The target is an RsbT co-antagonist protein RsbRD N-terminal domain-containing protein from Polyangiaceae.

Target sequence: MESWAAEVVELWKKNRIPLAERTLQALQQNPHVPVKSYTFEDFIQMVDGTGAMIAEELEARGSDVRDTWLNSVVPGILSQGQPLSALVGQVTMNAIVIYNLLVPLASEEHRAKIGSFIQNWYAKFNTDLVAVGLEYAKGG

Starting minibinder: MKISLEELKELIEEAAEYVVESGPKKPDGTLITFSDAVKILKDFFKNIPEYAEDIDEVLDELL

Structure prediction before any mutation:
Amino acid sequence: MESWAAEVVELWKKNRIPLAERTLQALQQNPHVPVKSYTFEDFIQMVDGTGAMIAEELEARGSDVRDTWLNSVVPGILSQGQPLSALVGQVTMNAIVIYNLLVPLASEEHRAKIGSFIQNWYAKFNTDLVAVGLEYAKGG
Amino acid sequence: MKISLEELKELIEEAAEYVVESGPKKPDGTLITFSDAVKILKDFFKNIPEYAEDIDEVLDELL
């Protein structure tokens, strides 16, 4: 595993608490998200889950965590009536929070590569999220 | 992926509204605007082969 990739994995692990705090704060401000539906621990688990997806990818261990979220968890959320655009919006909000916290903390040597990686990872995730959502709408 | 460019535009518009309502901030402490959110979402989808040349033009209608 390249040194920049090891740094990304460590940045997620080291910063899980402030990532969860900022993500929770953003959702608490959204008038369409009932605050009582989520705990701080839920956001810790979200941050850890995303970190696990990234670690699997960077360590070349496959994509089991990512595939489970996209193919099982996402359809479950959509079946409860949450629109696909809200999921894309939430993922995009997460990308903003994560980029803005982690990139300034990256070493100067790796900062540009880590920023590009985070941007590209979320672009691919959102693209696949839309594909899953469209498939769900066809097949219900 | 088989979404029409008009459907993608509507999705991006709604997702950008969600982002703005959540109130995330830039590193300088200013709020992410609707225009900022649209540009971020456009960058996410700009590499889809079906839309690579047309996505900027269509999404500029939101700006």
């Amino acid at each position: 595993m390249e040194s920049w990739a090891a740094e990304v994995v460590e940045l997620w692990k080291k910063n899980r608490i402030p990532l969860a705090e900022r993500t929770l704060q953003a959702l608490q401000q959204n008038p369409h998200v009932p605050v009582k539906s989520y705990t701080f621990e839920d956001f810790i688990q979200m941050v850890d889950g995303t970190g696990a997806m990234i670690a699997e990818e960077l360590e070349a261990r496959g994509s089991d965590v990512r595939d489970t979220w996209l193919n099982s968890v996402v359809p479950g959320i959509l079946s409860q009536g949450q629109p696909l655009s809200a999921l894309v919006g939430q993922v995009t909000m997460n990308a903003i929070v994560i980029y803005n916290l982690l990139v300034p903390l990256a070493s100067e040597e790796h900062r540009a590569k880590i920023g590009s990686f985070i941007q590209n990872w979320y672009a691919k995730f959102n693209t696949d999220l839309v594909a899953v959502g469209l498939e769900y709408a066809k097949g219900g | 992926m088989k979404i029409s460019l008009e459907e993608l535009k509507e999705l991006i518009e709604e997702a950008a509204e969600y982002v703005v309502e959540s109130g995330p901030k830039k590193p300088d402490g200013t709020l992410i605007t609707f225009s900022d959110a649209v540009k971020i979402l456009k960058d996410f989808f700009k590499n889809i082969p079906e839309y690579a040349e047309d996505i900027d033009e269509v999404l500029d209608e939101l700006l």

Every structure here, and every gain, loss or tie, is a computed estimate rather than a measurement.

## Mutant 1

In the starting binder, our first reference, E14 hydrogen-bonds to target S85 and S22 to target N30, while P24 and I48 touch target I96 and T127. Which way, if any, does E14T/S22F/P24Y/I48T move predicted binding?

Result: Sharply downward. No reliable bound arrangement emerges, so contacts cannot identify the cause.

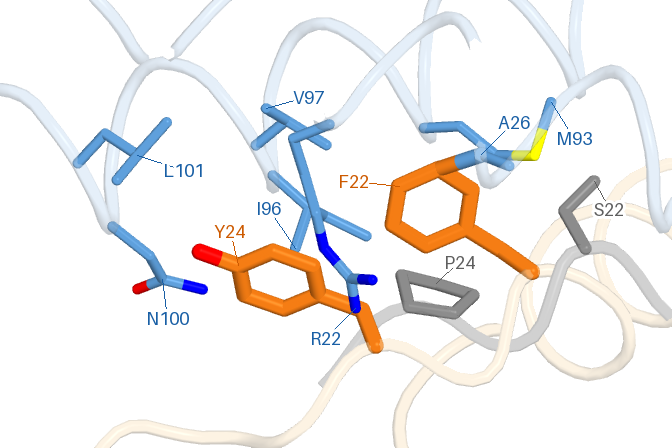
S22F and P24Y near target A26, M93 and I96, with old side chains gray, new ones orange and target residues blue. Throughout, dashed lines are the polar contacts of just the one model drawn; some don't hold up in repeat predictions, and the text doesn't count them.

## Mutant 2

Binder F44, on helix 2, lies against target T92, Y122, A123 and N126. Does F44K gain or lose predicted affinity?

Result: It loses heavily. Lysine keeps only target T92 and A123, probably covering this patch poorly while bringing an unpaired charge.

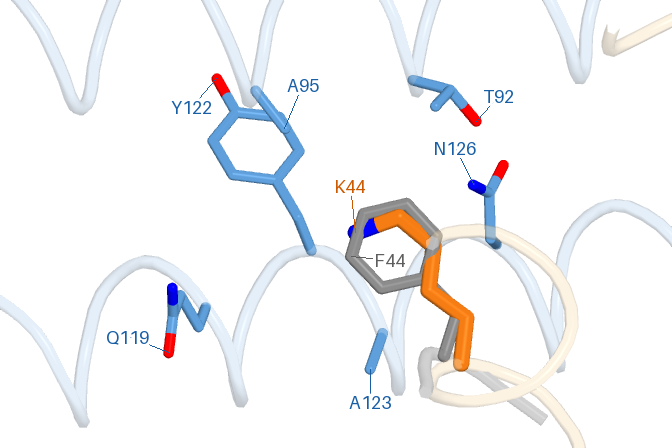
F44K beside target T92, Y122, A123 and N126.

## Mutant 3

Suppose the same binder ring gains a hydroxyl through F44Y. Is that an upgrade for predicted binding?

Result: No, more of a wash. Tyrosine keeps the same partners, and its hydroxyl apparently adds little.

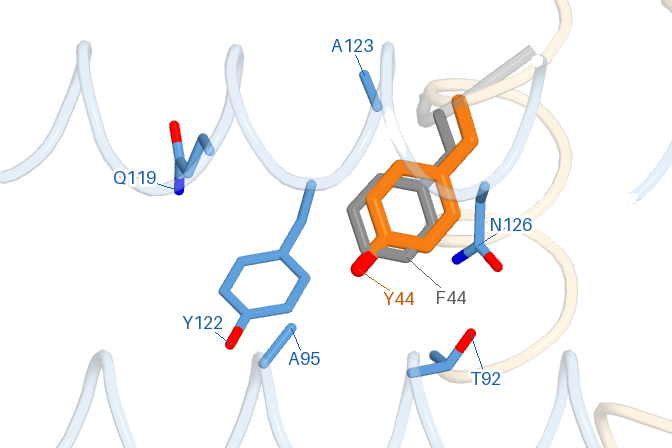
F44Y beside target T92, Y122, A123 and N126.

## Mutant 4

Binder Y18, on helix 1, nestles among target L27, V33, A86, G89 and Q90, and the binder's loop residue P27 touches target N100. Does Y18F/P27M/F44Q outperform the reference in modelled binding?

Result: Yes, and it becomes the reference. F18 keeps the ring's contacts, M27 extends to target Y99 and P104, and Q44 hydrogen-bonds to target T92 and N126, with a backbone bond to T127. Longer reach and polar pairing may both help, but no mutation is isolated.

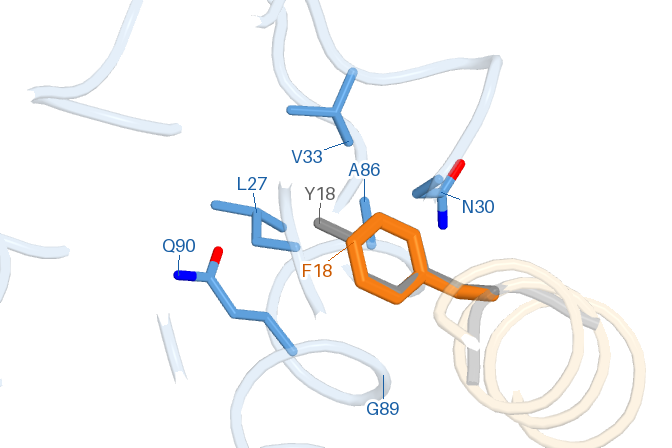
Y18F among target L27, V33, A86 and Q90.

## Mutant 5

Binder E21 and S22 hydrogen-bond to target H32 and N30 respectively, Q44 bonds to target T92 and N126, and K42 has no lasting partner. True or false: E21D/S22N/K42R/Q44F is predicted to outperform the reference?

Result: False, it badly underperforms. F44 cannot make glutamine's side-chain hydrogen bonds, and D21 only grazes target Q29. Those polar losses plausibly contribute.

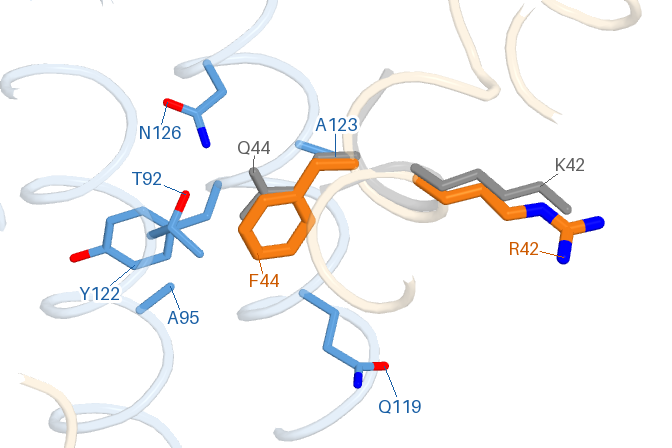
Q44F and K42R, with target T92, A123 and N126.

## Mutant 6

Binder E21 bonds to target H32, P24 and I32 touch target I96, and Y51, on helix 3, makes no lasting contact. Where does E21D/P24V/I32M/Y51M stand in predicted binding?

Result: Ahead of the reference, which it replaces. D21 keeps the bond and rests against target P31 and H32, V24 and M32 retain target I96, and binder S22 gains target M93. A closer fit around the end of helix 1 may explain the joint gain.

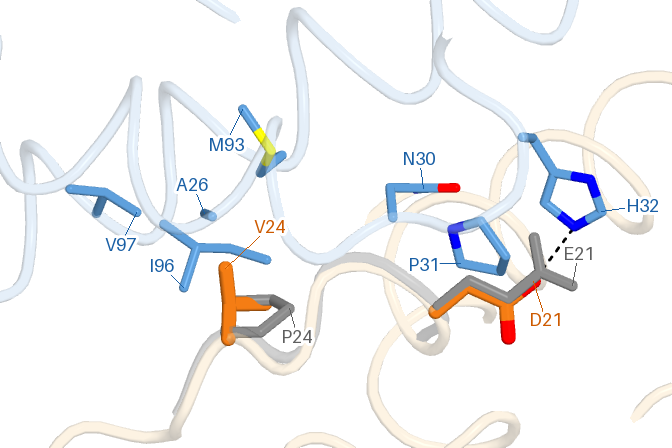
E21D and P24V near target P31, H32 and I96.

## Mutant 7

Binder F18 occupies the pocket by target L27, M27 meets target Y99, N100 and P104, and F45 touches target V88, N126, T127 and V130. In what direction does F18L/M27F/F45Y move computed binding?

Result: Downward. L18 loses target L27 and Y45 loses target V88, perhaps outweighing F27's added contact with target V103.

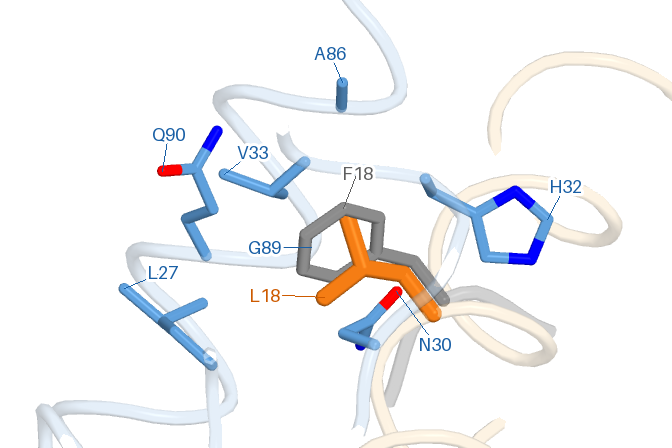
F18L among target L27, N30, V33 and A86.

## Mutant 8

Binder L11 sits against target L84, S85, V88 and V130, F18 reaches target L27, and L41 touches target T92. Does L11A/F18L/L41H gain or lose expected affinity?

Result: It loses a great deal. A11 merely brushes target S85, and L18 misses target L27 and V33. H41 hydrogen-bonds to target T92, but that apparently cannot replace the lost hydrophobic contact.

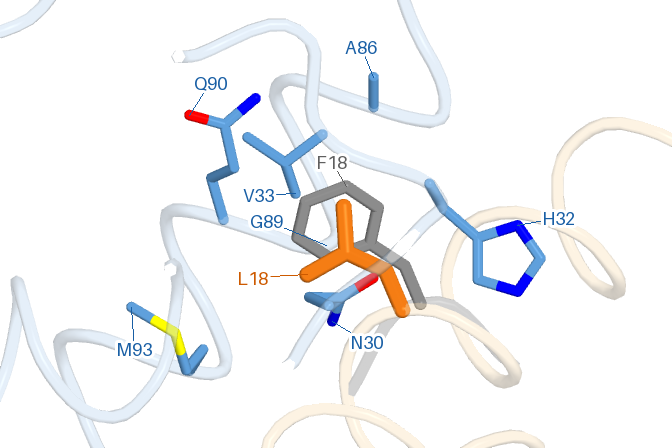
F18L near target N30, V33, A86 and Q90.

## Mutant 9

Binder K2 grazes target L134, M27 spans target Y99, N100 and P104, and I40 touches target I96. Would swapping in K2L/M27H/I40Q upgrade predicted binding?

Result: No, it is a downgrade. H27 keeps only target P104, while Q40 sets a polar amide against hydrophobic target I96. Either could be costly.

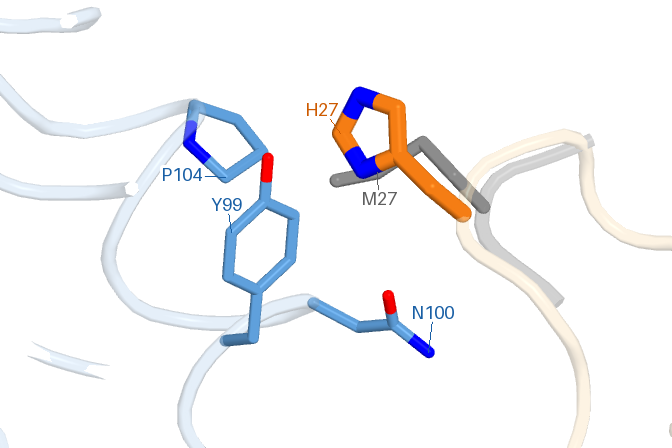
M27H beside target Y99, N100 and P104.

## Mutant 10

Binder K42, on helix 2, makes no persistent contact with the target. Does K42A outperform the reference in computed binding?

Result: Yes, and it is carried forward as the reference. Alanine has no target partner either, and binder Q44 loses its backbone bond to target T127, so the contacts do not explain the gain.

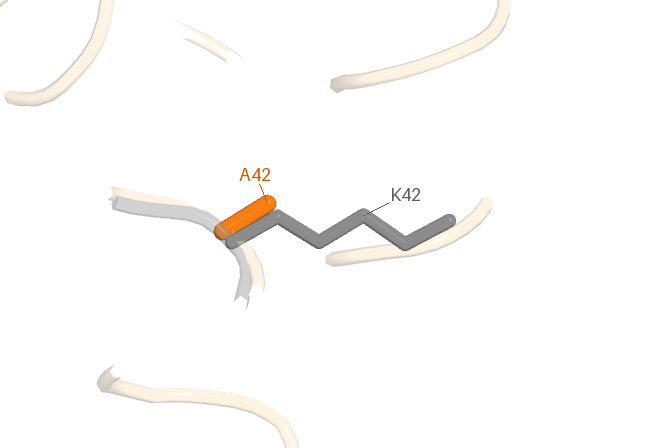
K42A, with no target residue close enough to draw.

## Mutant 11

Binder L11 covers the patch around target V88, F18 reaches target L27, and K25 makes a backbone hydrogen bond to target N100. True or false: L11F/F18L/K25H is expected to bind better than the reference?

Result: False, it falls far short. F11 and H25 keep their predecessors' partners, but L18 loses target L27 and binder I3 loses target L134. The bulkier F11 may shift how helix 1 sits.

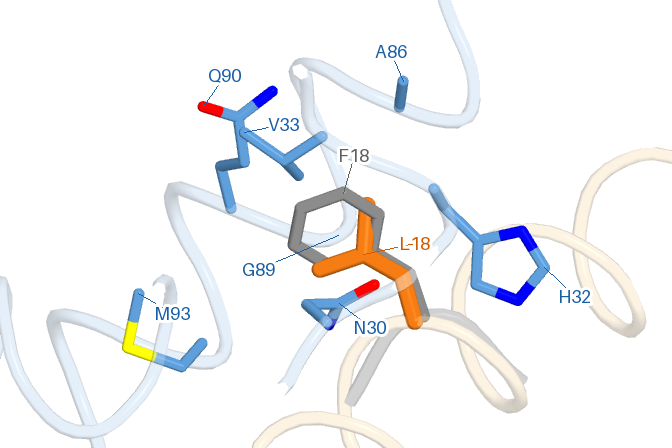
F18L near target N30, H32, V33 and Q90.

## Mutant 12

Binder L11 touches target L84, S85, V88 and V130, S22 meets target A26, Q29 and M93, K26 skims target N100, and Q44 bonds to target N126. Where does L11I/S22A/K26E/Q44L stand in modelled binding?

Result: Far behind the reference. I11 keeps only target V88, L44 keeps only target A123, and A22 lacks serine's backbone bond to target Q29. Shape and hydrogen bonding seem to matter beyond hydrophobicity alone.

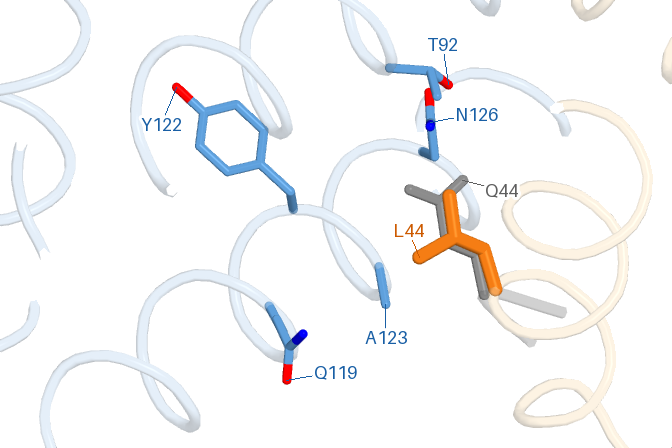
Q44L beside target T92, A123 and N126.

## Mutant 13

Binder E17 and K26 brush target H32 and N100, S35 has no regular partner, and I48 rests on target T127. Which way, if any, does E17Q/K26N/S35A/I48S move predicted binding?

Result: It stays put, and the reference is kept. S48 only grazes target T127, while binder M51 picks up target T127 and V130. These positions may be peripheral, or M51 may compensate.

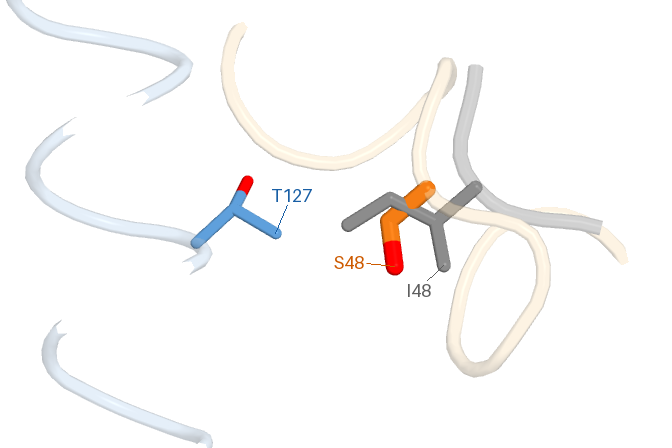
I48S beside target T127.

## Mutant 14

Binder E14 and D21 hydrogen-bond to target S85 and H32, and S22 touches target A26 and M93. Does E14Q/D21H/S22T gain or lose computed affinity?

Result: Neither, so the reference stands. Q14 and H21 preserve those hydrogen bonds and T22 keeps both neighbours, which probably suffices despite some lost contact.

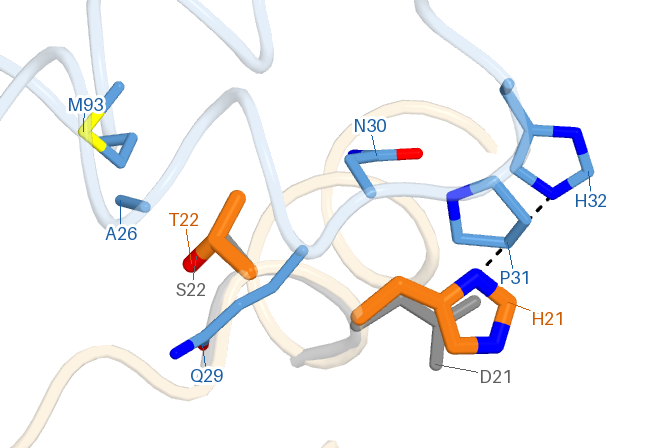
S22T and D21H near target A26, H32 and M93.

## Mutant 15

Binder D21 bonds to target H32, M27 spans target Y99, N100 and P104, and Q44 bonds to target N126. Suppose we introduce D21N/M27Q/Q44R: is that a predicted upgrade?

Result: No, a large downgrade. Both bonds disappear, and Q27 keeps only target Y99. Like lysine earlier, arginine may be too long and charged for binder position 44, though the mutations are not separated.

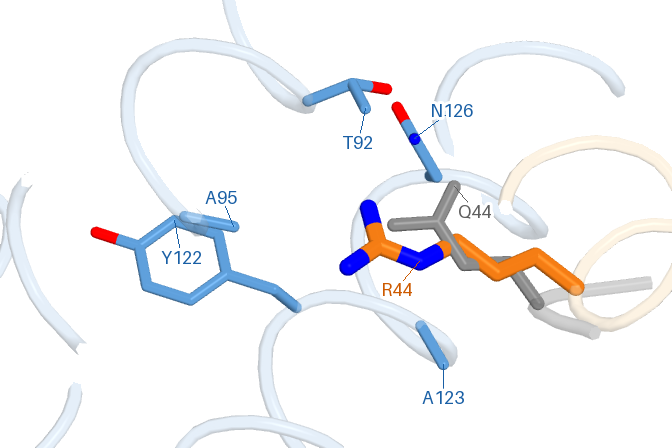
Q44R beside target T92, A123 and N126.

## Mutant 16

Binder F18 fills the pocket by target L27, G23 skims target Q29, and L41 touches target T92. Does F18Y/G23N/L41W outperform the reference in predicted binding?

Result: No, it underperforms severely, although N23 and W41 add hydrogen bonds to target Q29 and T92. Binder Q44 loosens against target N126 and F45 loses target T127, suggesting that bulky tryptophan disturbs helix 2.

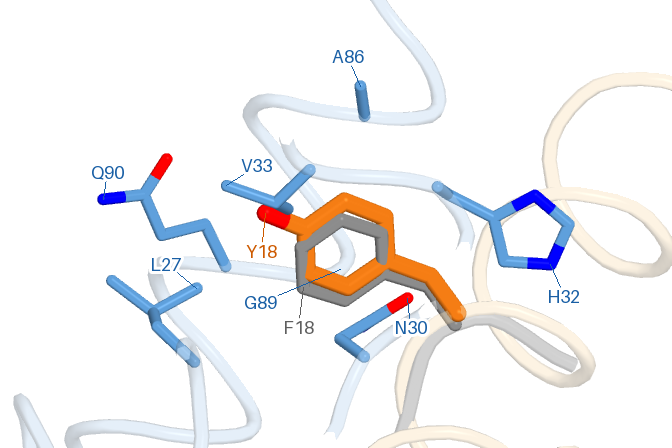
F18Y among target L27, V33, A86 and Q90.

## Mutant 17

Binder D21 meets target P31 and H32, V24 touches target I96, and K26 grazes target N100. True or false: D21L/V24Y/K26S beats the reference in modelled binding?

Result: False, it underperforms. Y24 spreads across target M93, I96 and V97 and bonds to N100, but L21 loses target H32. Binder K25 also loses its bond to target N100, and M27 leaves target Y99 and P104, so tyrosine may be displacing its own loop.

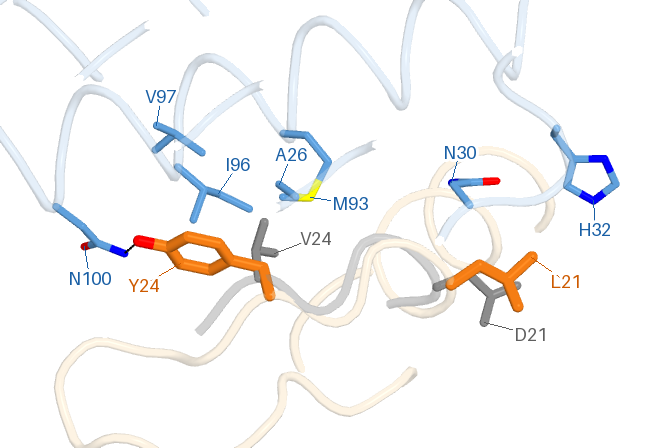
V24Y and D21L near target H32, I96 and N100.

## Mutant 18

Binder K2, near the start of the chain, just brushes target L134. Where does K2Q stand in predicted binding?

Result: Level with the reference, which is retained. Q2 makes the same faint contact, suggesting that charge matters little here.

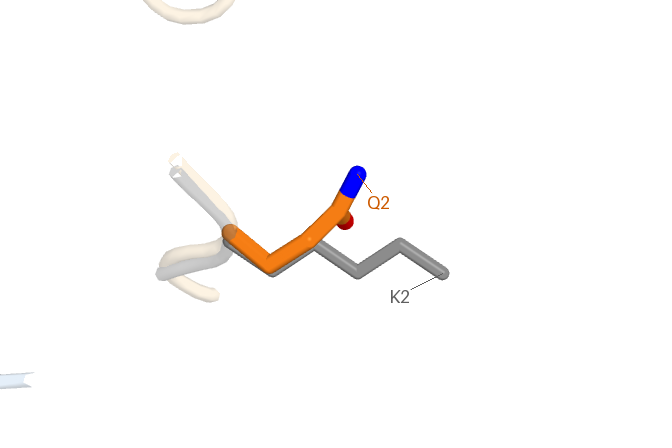
K2Q, with no target residue close enough to draw.

## What the predictions favor

The best design is mutant 10, which carries Y18F/E21D/P24V/P27M/I32M/K42A/F44Q/Y51M. It is predicted to bind far better than the start, with a confidently modelled interface.

Final sequence: MKISLEELKELIEEAAEFVVDSGVKKMDGTLMTFSDAVKILADQFKNIPEMAEDIDEVLDELL

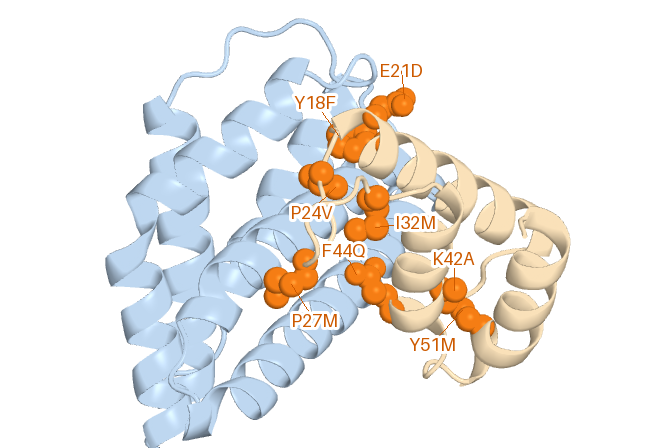
The final complex, with the target pale blue, the binder pale orange and side chains that differ from the start as orange spheres.

The predictions favor well-fitted hydrophobic side chains on the binder: leucine at 11 against target L84, V88 and V130, phenylalanine at 18 reaching target L27, and phenylalanine at 45 beside target T127 and V130. Binder V24, M32 and I40 cover target I96, while methionine at 27 reaches target Y99 and P104.

Around these, they favor hydrogen-bonding side chains at binder 14 for target S85 and at 21 for target H32, plus glutamine at 44 for target N126. Alanine at binder 42 helps without any evident contact.

They disfavor positive charge at binder 44, most clearly lysine. On the weaker evidence of combined mutations, they also disfavor replacing binder L11, leucine at 18, polar residues at 27, and large rings at 24 or 41, even when these add a hydrogen bond.